# Fitting an antibody to the helical face of YbgF

A surface that mixes aromatic rings, small aliphatic groups, amides and charges sets a binder two tasks at once. It must cover the nonpolar patches closely while supplying partners for the polar groups it takes out of water. The largely helical site considered here, on the bacterial Tol-pal system protein YbgF, poses this problem to an antibody Fv.

Target sequence: MTGDANTDYNAAIALVKDASRQDDAMVAFQNFVKKYPDSTYQPNANYWLGQLNYNKGKKDDAAFYFASVGEELPEIAKSA

Starting Fv: VH: QITLKESGPTLVKPTQTLTLTCTVSGFSLTDYNVHWIRQPPGKALEWLGVIFIFGFKRYNAAFMSRLTITKDNSKNQVVLTMNNMDPVDTATYYCARTDELSQYLDYWGQGTLVTVSS VL: DIQMTQSPSSLSASVGDRVTITCKASQDIGNMLAWYQQKPGKAPKLLIYDASNRYTGVPDRFSGSGYGTDFTFTISSLQPEDIATYFCQQANIFPFTFGQGTKLEIK

The predicted pose of the binder on its target:
Amino acid sequence: MTGDANTDYNAAIALVKDASRQDDAMVAFQNFVKKYPDSTYQPNANYWLGQLNYNKGKKDDAAFYFASVGEELPEIAKSA
Amino acid sequence: QITLKESGPTLVKPTQTLTLTCTVSGFSLTDYNVHWIRQPPGKALEWLGVIFIFGFKRYNAAFMSRLTITKDNSKNQVVLTMNNMDPVDTATYYCARTDELSQYLDYWGQGTLVTVSS
Amino acid sequence: DIQMTQSPSSLSASVGDRVTITCKASQDIGNMLAWYQQKPGKAPKLLIYDASNRYTGVPDRFSGSGYGTDFTFTISSLQPEDIATYFCQQANIFPFTFGQGTKLEIK
Repeated sequence: MTGDANTDYNAAIALVKDASRQDDAMVAFQNFVKKYPDSTYQPNANYWLGQLNYNKGKKDDAAFYFASVGEELPEIAKSA
Repeated sequence: QITLKESGPTLVKPTQTLTLTCTVSGFSLTDYNVHWIRQPPGKALEWLGVIFIFGFKRYNAAFMSRLTITKDNSKNQVVLTMNNMDPVDTATYYCARTDELSQYLDYWGQGTLVTVSS
Repeated sequence: DIQMTQSPSSLSASVGDRVTITCKASQDIGNMLAWYQQKPGKAPKLLIYDASNRYTGVPDRFSGSGYGTDFTFTISSLQPEDIATYFCQQANIFPFTFGQGTKLEIK
């Protein structure tokens, strides 16, 4: 990892696109979400982790990562 | 044959709530994410949000306060609800799908024009 | 949000011409770029994904290239049925964003 979230995210994406490297993609996104907890890429990284786990049959892990992708405004904004 | 079709009202008054239903066929909502996109007349497409295979959602921040996407996998339906409609929300509304490892919209519905006018 | 800027906004060309449209992203999106064709009154149709891959059933005259921020879409020999608006979409980060489109007309 390079210390730049955009560069590290795009490197992980390149692994996803290589069918022989999807286990490496999993590790790359796991490291990404730990290294960049405030990155605007967090929802996308969790989406990829969800899909990669789903494709490996790890449905509970997939559901965990997909839950981290969701974003809704707080209920305060809807009730105002 | 893979199809998506939007249905709902074509005329909505300002402040009312829009509800559109996307009915899908030829694929399962347990395997494919579904997005809502709109196109104001003569303007660029705007992504509204997505509902994922497990039912979690992500919305465009510009619409997030008044937008809800839900689905019923057994009915093959995805529902868009948008509160507090305004004339600037006049657009053709599309639903479209992406596959699990792609973020590209490979099949689109035909779209439905929604006009917001007094 | 990633801004996608297309040029030109409109283009007039003759049957048989080579047509080139560009799309620029406001930040590095890798190869996560798609091109769509939209005919009047119709939904968009996916032509190119991952910057350079033709979608199933798309004729060979359509191609794409680029990586990072600068992307090119080419029609090698314009046909009459290619009259449409063409636009790019980045799929790198939410929210997905689209170019404003290039309207292609036949002279």

All structures and binding outcomes here are computed predictions, not measurements. Antibody residues are marked HC (heavy chain) or LC (light chain), and unmarked residues belong to the target. Numbering runs sequentially along each chain.

At the start, the HC CDR2 loop lays hydrophobic side chains over Tyr47, Tyr54, Phe66 and Val69, and reaches Glu71. The LC loops meet Asn6, Tyr9, Asn10, Tyr41 and Asn44 through hydrogen bonds, and Lys17 through a salt bridge. This Fv is the first working design, and mutations carry forward only when they improve predicted binding.

## HC CDR3 and the surrounding polar contacts

In design 1, HC Leu101→Tyr is predicted to be neutral for binding. The leucine only grazes Gln22, Trp48, Gln51 and Asn55, whereas tyrosine rests against Gln51 and Asn55 and hydrogen-bonds to the latter. The new bond may merely repay the cost of taking polar groups out of water.

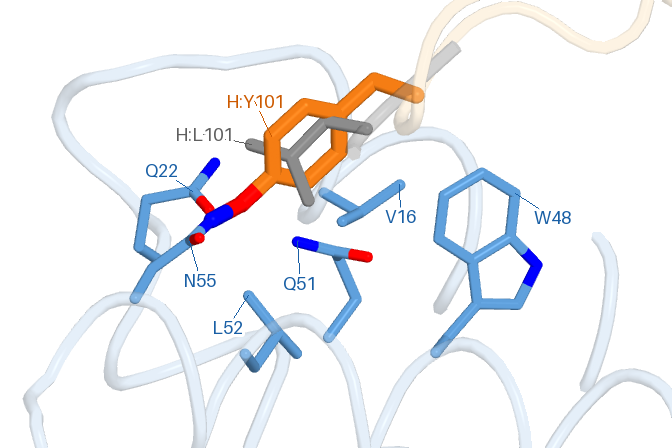
HC Leu101→Tyr beside Trp48, Gln51 and Asn55, with the old side chain gray, the new one orange and target residues blue. Only one of the repeated predictions is pictured each time, with dashes for its possible hydrogen bonds; a bond that most other predictions lack is treated as absent in the text.

For design 2, with HC Thr30→Ser, HC Phe52→Asn, HC Leu101→Thr and LC Phe94→Leu, binding is expected to fall. No reliable bound structure emerges, so only the old contacts can guide us. HC Phe52 covers Tyr47 and Val69, and LC Phe94 lies against Asn44. Losing these rings plausibly costs more than changing the two peripheral residues.

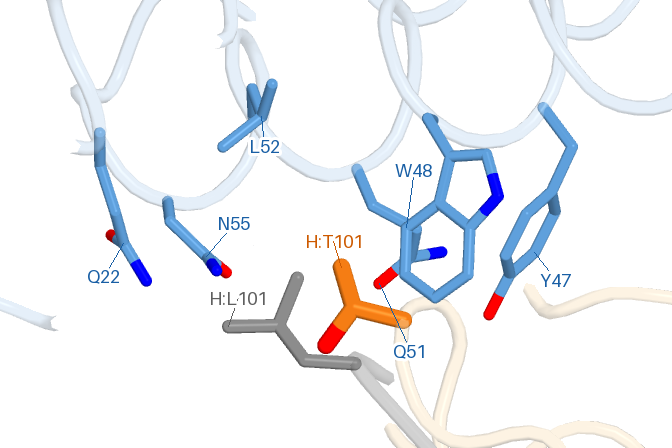
HC Leu101→Thr near Trp48, Gln51 and Asn55, overlaid on the working design's pose.

Design 3, combining HC Asn33→Leu, LC Gln27→Leu, LC Met32→Trp and LC Asp50→Gln, looks in prediction like a far worse binder than the working design. Its placement is uncertain, but leucine side chains cannot reproduce the hydrogen bonds to Tyr47 and Tyr41, and glutamine cannot form the salt bridge to Lys17. Tryptophan may also crowd Ile13, where the methionine fits.

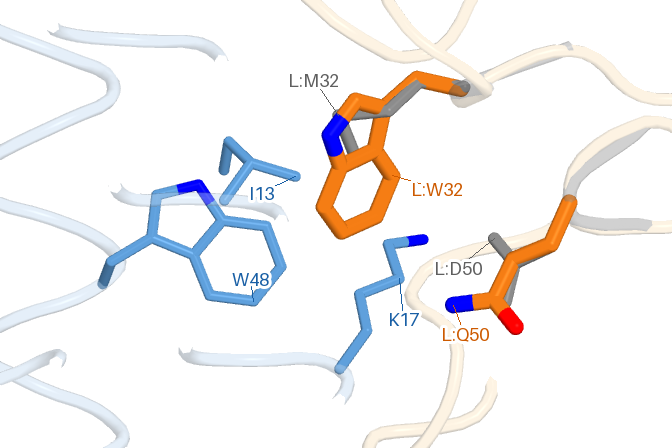
LC Met32→Trp and LC Asp50→Gln near Ile13, Lys17 and Trp48, overlaid on the working design's pose.

If we make HC Arg58→Val, as in design 4, predicted binding stays put. Arginine contacts Pro43 and Val69, hydrogen-bonds to the Val69 backbone and pairs with Glu71. Valine keeps only the packing against Val69, and the backbone bond from HC Lys57 to Glu71 also goes. A new hydrogen bond from LC Asn31 to Lys17 may compensate, or the arginine's contacts may be worth less than they appear.

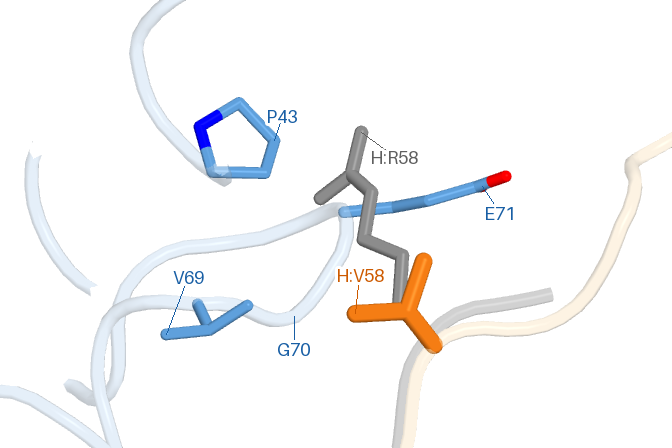
HC Arg58→Val beside Pro43, Val69 and Glu71.

Design 5 combines HC Ile53→Met, HC Leu101→Tyr, LC Gln27→Ile and LC Asp28→Leu, and its computed target engagement is comparable to the working design's. Methionine covers Tyr54 and Phe66 as isoleucine does, and the tyrosine meets Asn55. The hydrogen bond from LC Gln27 to Tyr41 is lost, but LC Leu28 retains the bond to Asn6, which uses the antibody's backbone.

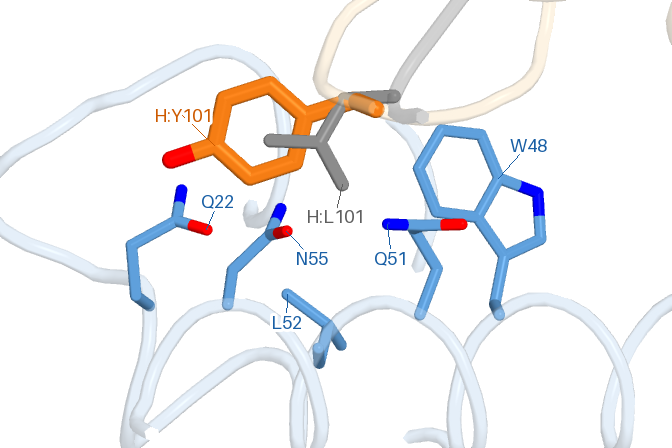
HC Leu101→Tyr in design 5, with Trp48, Gln51 and Asn55.

Predicted binding strength for design 6, with HC Leu101→Ile, HC Ser102→Asp and LC Asn92→Gly, seems lower than for the working design. The complex cannot be modelled with confidence. Both original HC residues touch the target lightly, while LC Asn92 hydrogen-bonds to Asn10 and Tyr41. Glycine removes that side chain and may loosen the loop, although the new HC charge could also contribute.

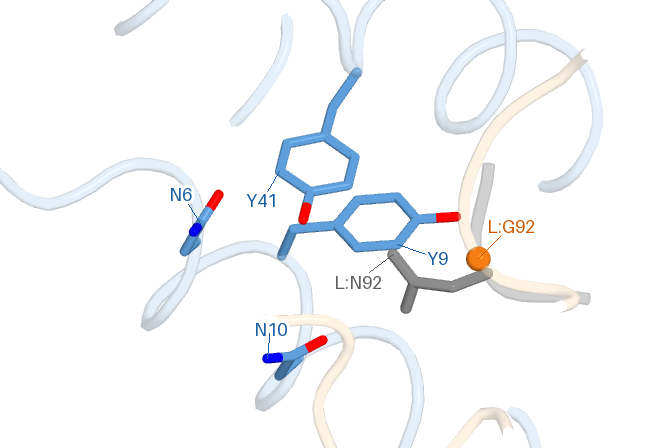
LC Asn92→Gly among Asn6, Tyr9, Asn10 and Tyr41.

In design 7, HC Asn33→Asp, HC Arg58→Ser, HC Tyr104→Ile and LC Asp50→Asn together are predicted to hurt binding. They remove the charged partners of both Glu71 and Lys17, which is one possible cause. Without a dependable structure or separate tests, no single mutation can be blamed.

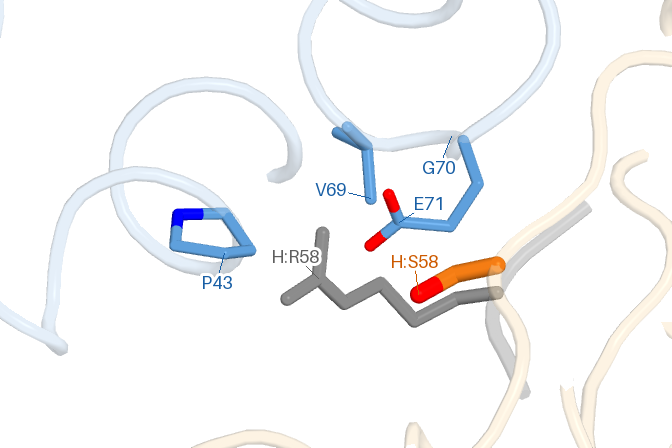
HC Arg58→Ser beside Pro43, Val69 and Glu71.

## The LC loops and the Glu71 edge

For design 8, with HC Lys57→His, HC Tyr59→His and LC Phe94→Tyr, binding is expected to rise. LC Tyr94 keeps the packing and backbone bond at Asn44 and also reaches Pro43, whose ring is a good partner for an aromatic face. HC His57 preserves the backbone bond to Glu71, while HC His59 and HC Met64 ease away from that residue, and HC Leu101 settles against Gln51. The tyrosine offers a plausible explanation, but it is not tested alone. All three mutations enter the working design.

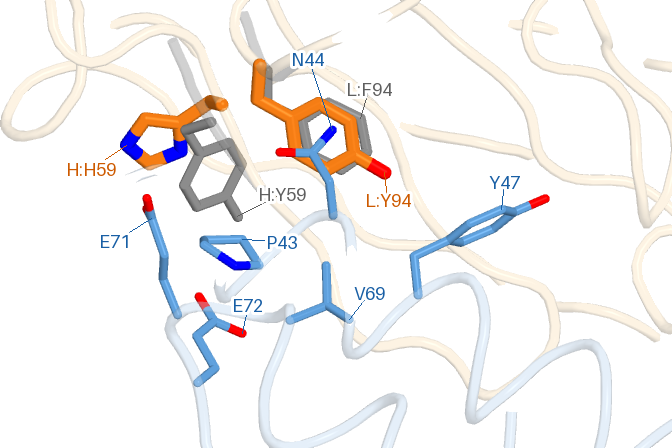
LC Phe94→Tyr and HC Tyr59→His with Pro43, Asn44, Val69 and Glu71.

Design 9, carrying HC His59→Ser, HC Leu101→Thr and LC Asn92→Val, is modelled as neither a better nor a worse binder than the working design. The smaller HC residues give up most of their contact with the target. LC Val92 loses the hydrogen bonds to Tyr9, Asn10 and Tyr41, yet nestles against both tyrosines and keeps a backbone bond to Asn44. Nonpolar packing may therefore stand in for polar bonding here.

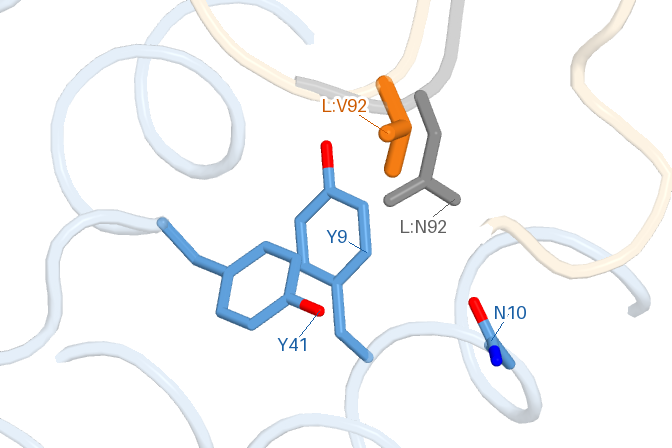
LC Asn92→Val beside Tyr9, Asn10 and Tyr41.

If we make HC Phe54→Asn, LC Asp28→Gln, LC Ile93→Leu and LC Tyr94→His, as in design 10, predicted binding goes down sharply. No trustworthy arrangement is found. In the working design, HC Phe54 covers Tyr54, Ala62, Ala63 and Phe66, a nonpolar patch that a small amide should suit poorly. The LC mutations may also disturb packing at Thr40, Tyr41, Pro43 and Asn44.

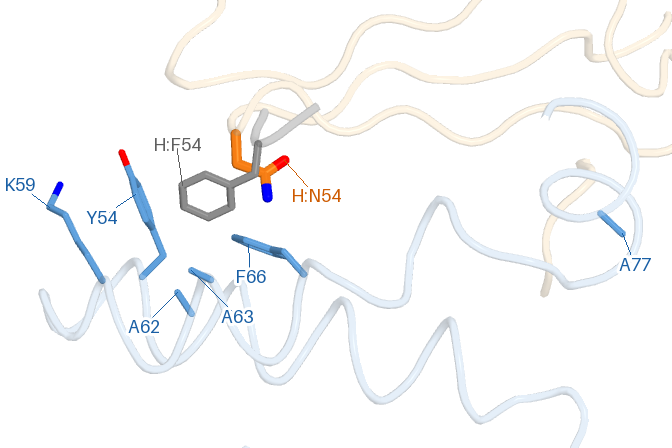
HC Phe54→Asn with Tyr54, Ala62, Ala63 and Phe66.

The computed effect of LC Asn31→Asp, design 11, on target engagement is negligible. Asparagine only brushes Lys17, whereas aspartate lies against it and forms a salt bridge. Such bridges often yield little at a surface, where water already solvates both charges. The working design is unchanged.

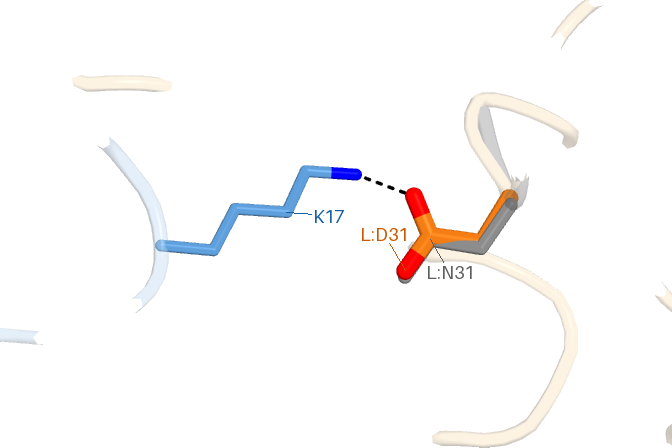
LC Asn31→Asp beside Lys17.

## The aromatic patch around Tyr47 and Phe66

Predicted binding strength for design 12, with HC Ile53→Tyr, HC His57→Lys, HC Ser102→Gly and LC Asn31→Asp, seems higher than for the working design. Where isoleucine touches Tyr54, HC Tyr53 lies against Phe66 and Gln51 and hydrogen-bonds to the latter, so its ring and hydroxyl appear to suit this mixed border. The restored HC Lys57 reaches Leu73, LC Asp31 pairs with Lys17, and HC Gly102 stays at the fringe of Tyr47.

Elsewhere, hydrogen bonds form from HC Asn33 to Tyr47 and from the HC His59 backbone to Glu71, while HC Phe54, HC Leu101 and HC Gln103 each lose some packing. Since LC Asp31 is neutral alone, the gain probably involves the HC mutations. All four carry forward.

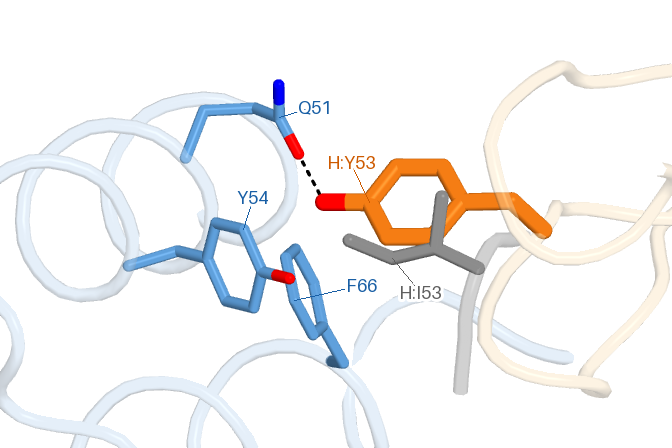
HC Ile53→Tyr with Gln51, Tyr54 and Phe66.

In design 13, HC Phe52→Ile is predicted to help binding. Isoleucine keeps the contact with Tyr47 and trades Val69 for Phe66. HC Phe54 regains Tyr54, and HC Met64 replaces HC Arg58 in packing against Glu71. A compact, branched side chain may let the loop seat more closely while keeping the patch nonpolar. This becomes the working design.

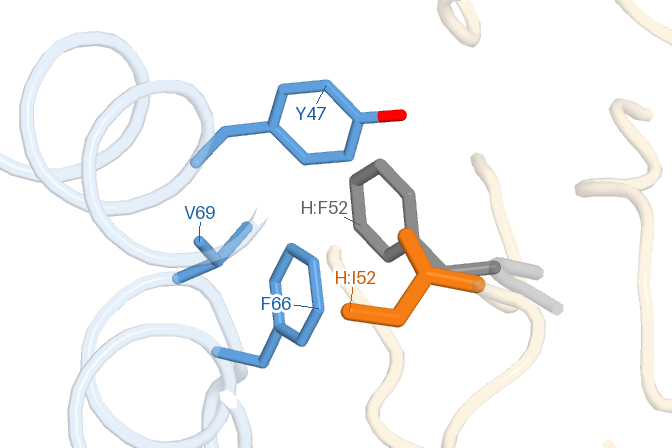
HC Phe52→Ile among Tyr47, Phe66 and Val69.

For design 14, with HC Tyr53→His, HC Phe54→Lys and LC Asn92→Ser, binding is expected to fall. Histidine still covers Tyr54 and Phe66 but loses the bond to Gln51. Lysine finds no lasting contact on the nonpolar patch, and serine keeps only the backbone bond to Tyr9. Each mutation gives something up, so the cost may be shared.

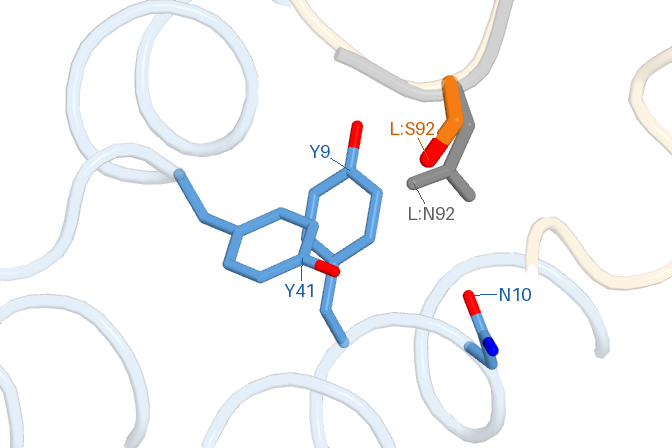
LC Asn92→Ser beside Tyr9, Asn10 and Tyr41.

Design 15, combining HC Ile52→Tyr, HC His59→Tyr, LC Ala91→Asn and LC Tyr94→Leu, looks in prediction like a worse binder than the working design. The ring at HC position 52 shifts contact from Phe66 back to Val69, and HC Tyr53 and HC Phe54 both lose Tyr54, consistent with the seating proposed above. HC Tyr59 also lets go of Glu71, and LC Leu94 scarcely reaches Asn44. LC position 91 has no stable target contact in either form.

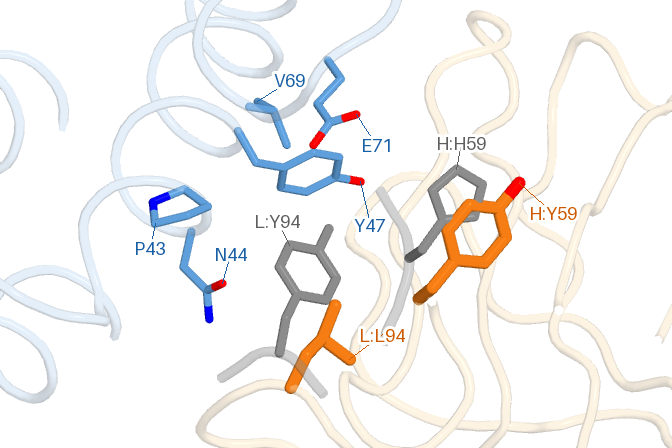
LC Tyr94→Leu and HC His59→Tyr with Pro43, Asn44 and Glu71.

If we make HC Phe56→Tyr, as in design 16, predicted binding holds steady. Either ring covers Phe66 and Ala67, and tyrosine's added contact with Pro74 apparently contributes little. The phenylalanine stays.

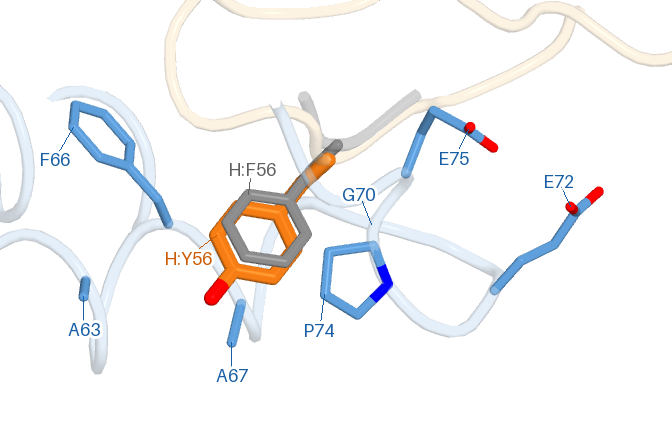
HC Phe56→Tyr beside Phe66, Ala67 and Pro74.

Design 17 joins HC Phe56→Tyr with HC Asp99→Pro, HC Tyr104→Ala and LC Tyr94→Phe, and computed target engagement is greatly reduced. HC Tyr56 makes the same contacts as when tested alone, which points to the other mutations. LC Phe94 loses Pro43, and LC Asn92 loses its bond to Tyr41, but new contacts form at Gln51 and Val69. These shifts do not readily explain so large a drop. Proline and alanine may disturb the internal structure of HC CDR3.

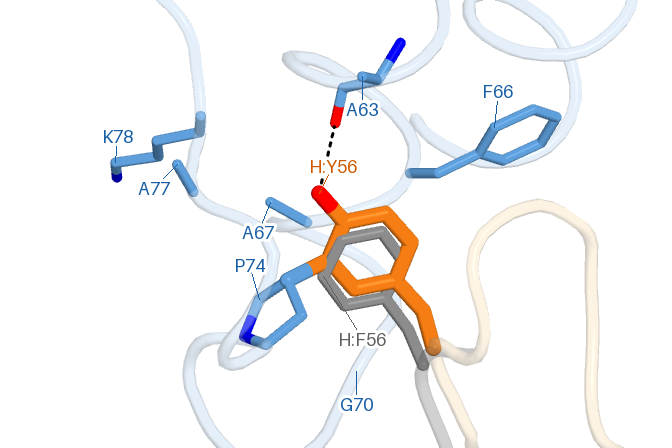
HC Phe56→Tyr in design 17, with Ala63, Phe66, Ala67 and Pro74.

Predicted binding strength for design 18, HC Asn33→Asp, seems higher than for the working design. Aspartate keeps the hydrogen bond to Tyr47 and now also packs against it, while HC Met64 leaves Glu71. A carboxylate may accept the phenolic hydrogen more strongly than an amide does. The mutation is kept. It also appears in design 7, a reminder that a group's outcome need not apply to each member or to another background.

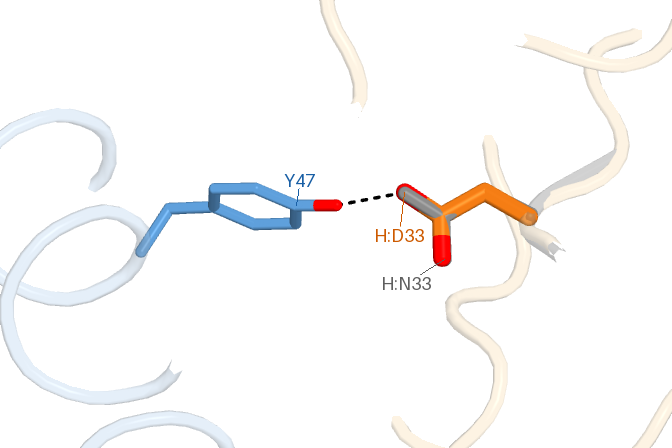
HC Asn33→Asp beside Tyr47.

## The assembled interface

Design 18 is the best overall, with predicted binding far better than at the start, although confidence in its modelled interface is only moderate. It carries HC Asn33→Asp, HC Phe52→Ile, HC Ile53→Tyr, HC Tyr59→His, HC Ser102→Gly, LC Asn31→Asp and LC Phe94→Tyr.

Final Fv: VH: QITLKESGPTLVKPTQTLTLTCTVSGFSLTDYDVHWIRQPPGKALEWLGVIIYFGFKRHNAAFMSRLTITKDNSKNQVVLTMNNMDPVDTATYYCARTDELGQYLDYWGQGTLVTVSS VL: DIQMTQSPSSLSASVGDRVTITCKASQDIGDMLAWYQQKPGKAPKLLIYDASNRYTGVPDRFSGSGYGTDFTFTISSLQPEDIATYFCQQANIYPFTFGQGTKLEIK

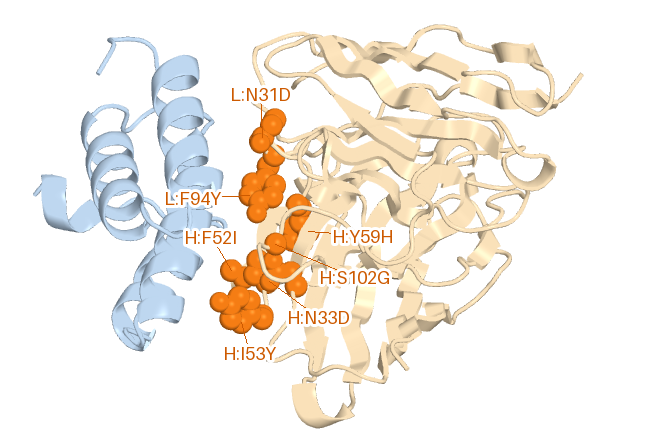
The final complex, with the target pale blue, the antibody pale orange and side chains that differ from the start as orange spheres.

The predictions favor a close, largely nonpolar cover over Tyr47, Tyr54 and Phe66: isoleucine at HC 52, a tyrosine at HC 53 that also bonds to Gln51, phenylalanine at HC 54, and phenylalanine or tyrosine at HC 56. Beside these, they favor a carboxylate at HC 33 for Tyr47. Only the gains at HC 33 and HC 52 are isolated by single mutations.

On the other chain, the favored designs place tyrosine at LC 94 against Pro43 and Asn44, asparagine at LC 92 against Tyr9 and Tyr41 (valine appears tolerated), and an acid at LC 50 facing Lys17. HC 58 and HC 101 accept some variation, and an added salt bridge from LC 31 brings little alone.

The predictions disfavor combinations that put small polar or charged residues on the aromatic patch, shrink LC 92 to glycine or serine, replace the LC 94 ring with leucine, or neutralize LC Asp50. They also counsel care at HC 99 and HC 104, which may support the loop despite having little contact with the target.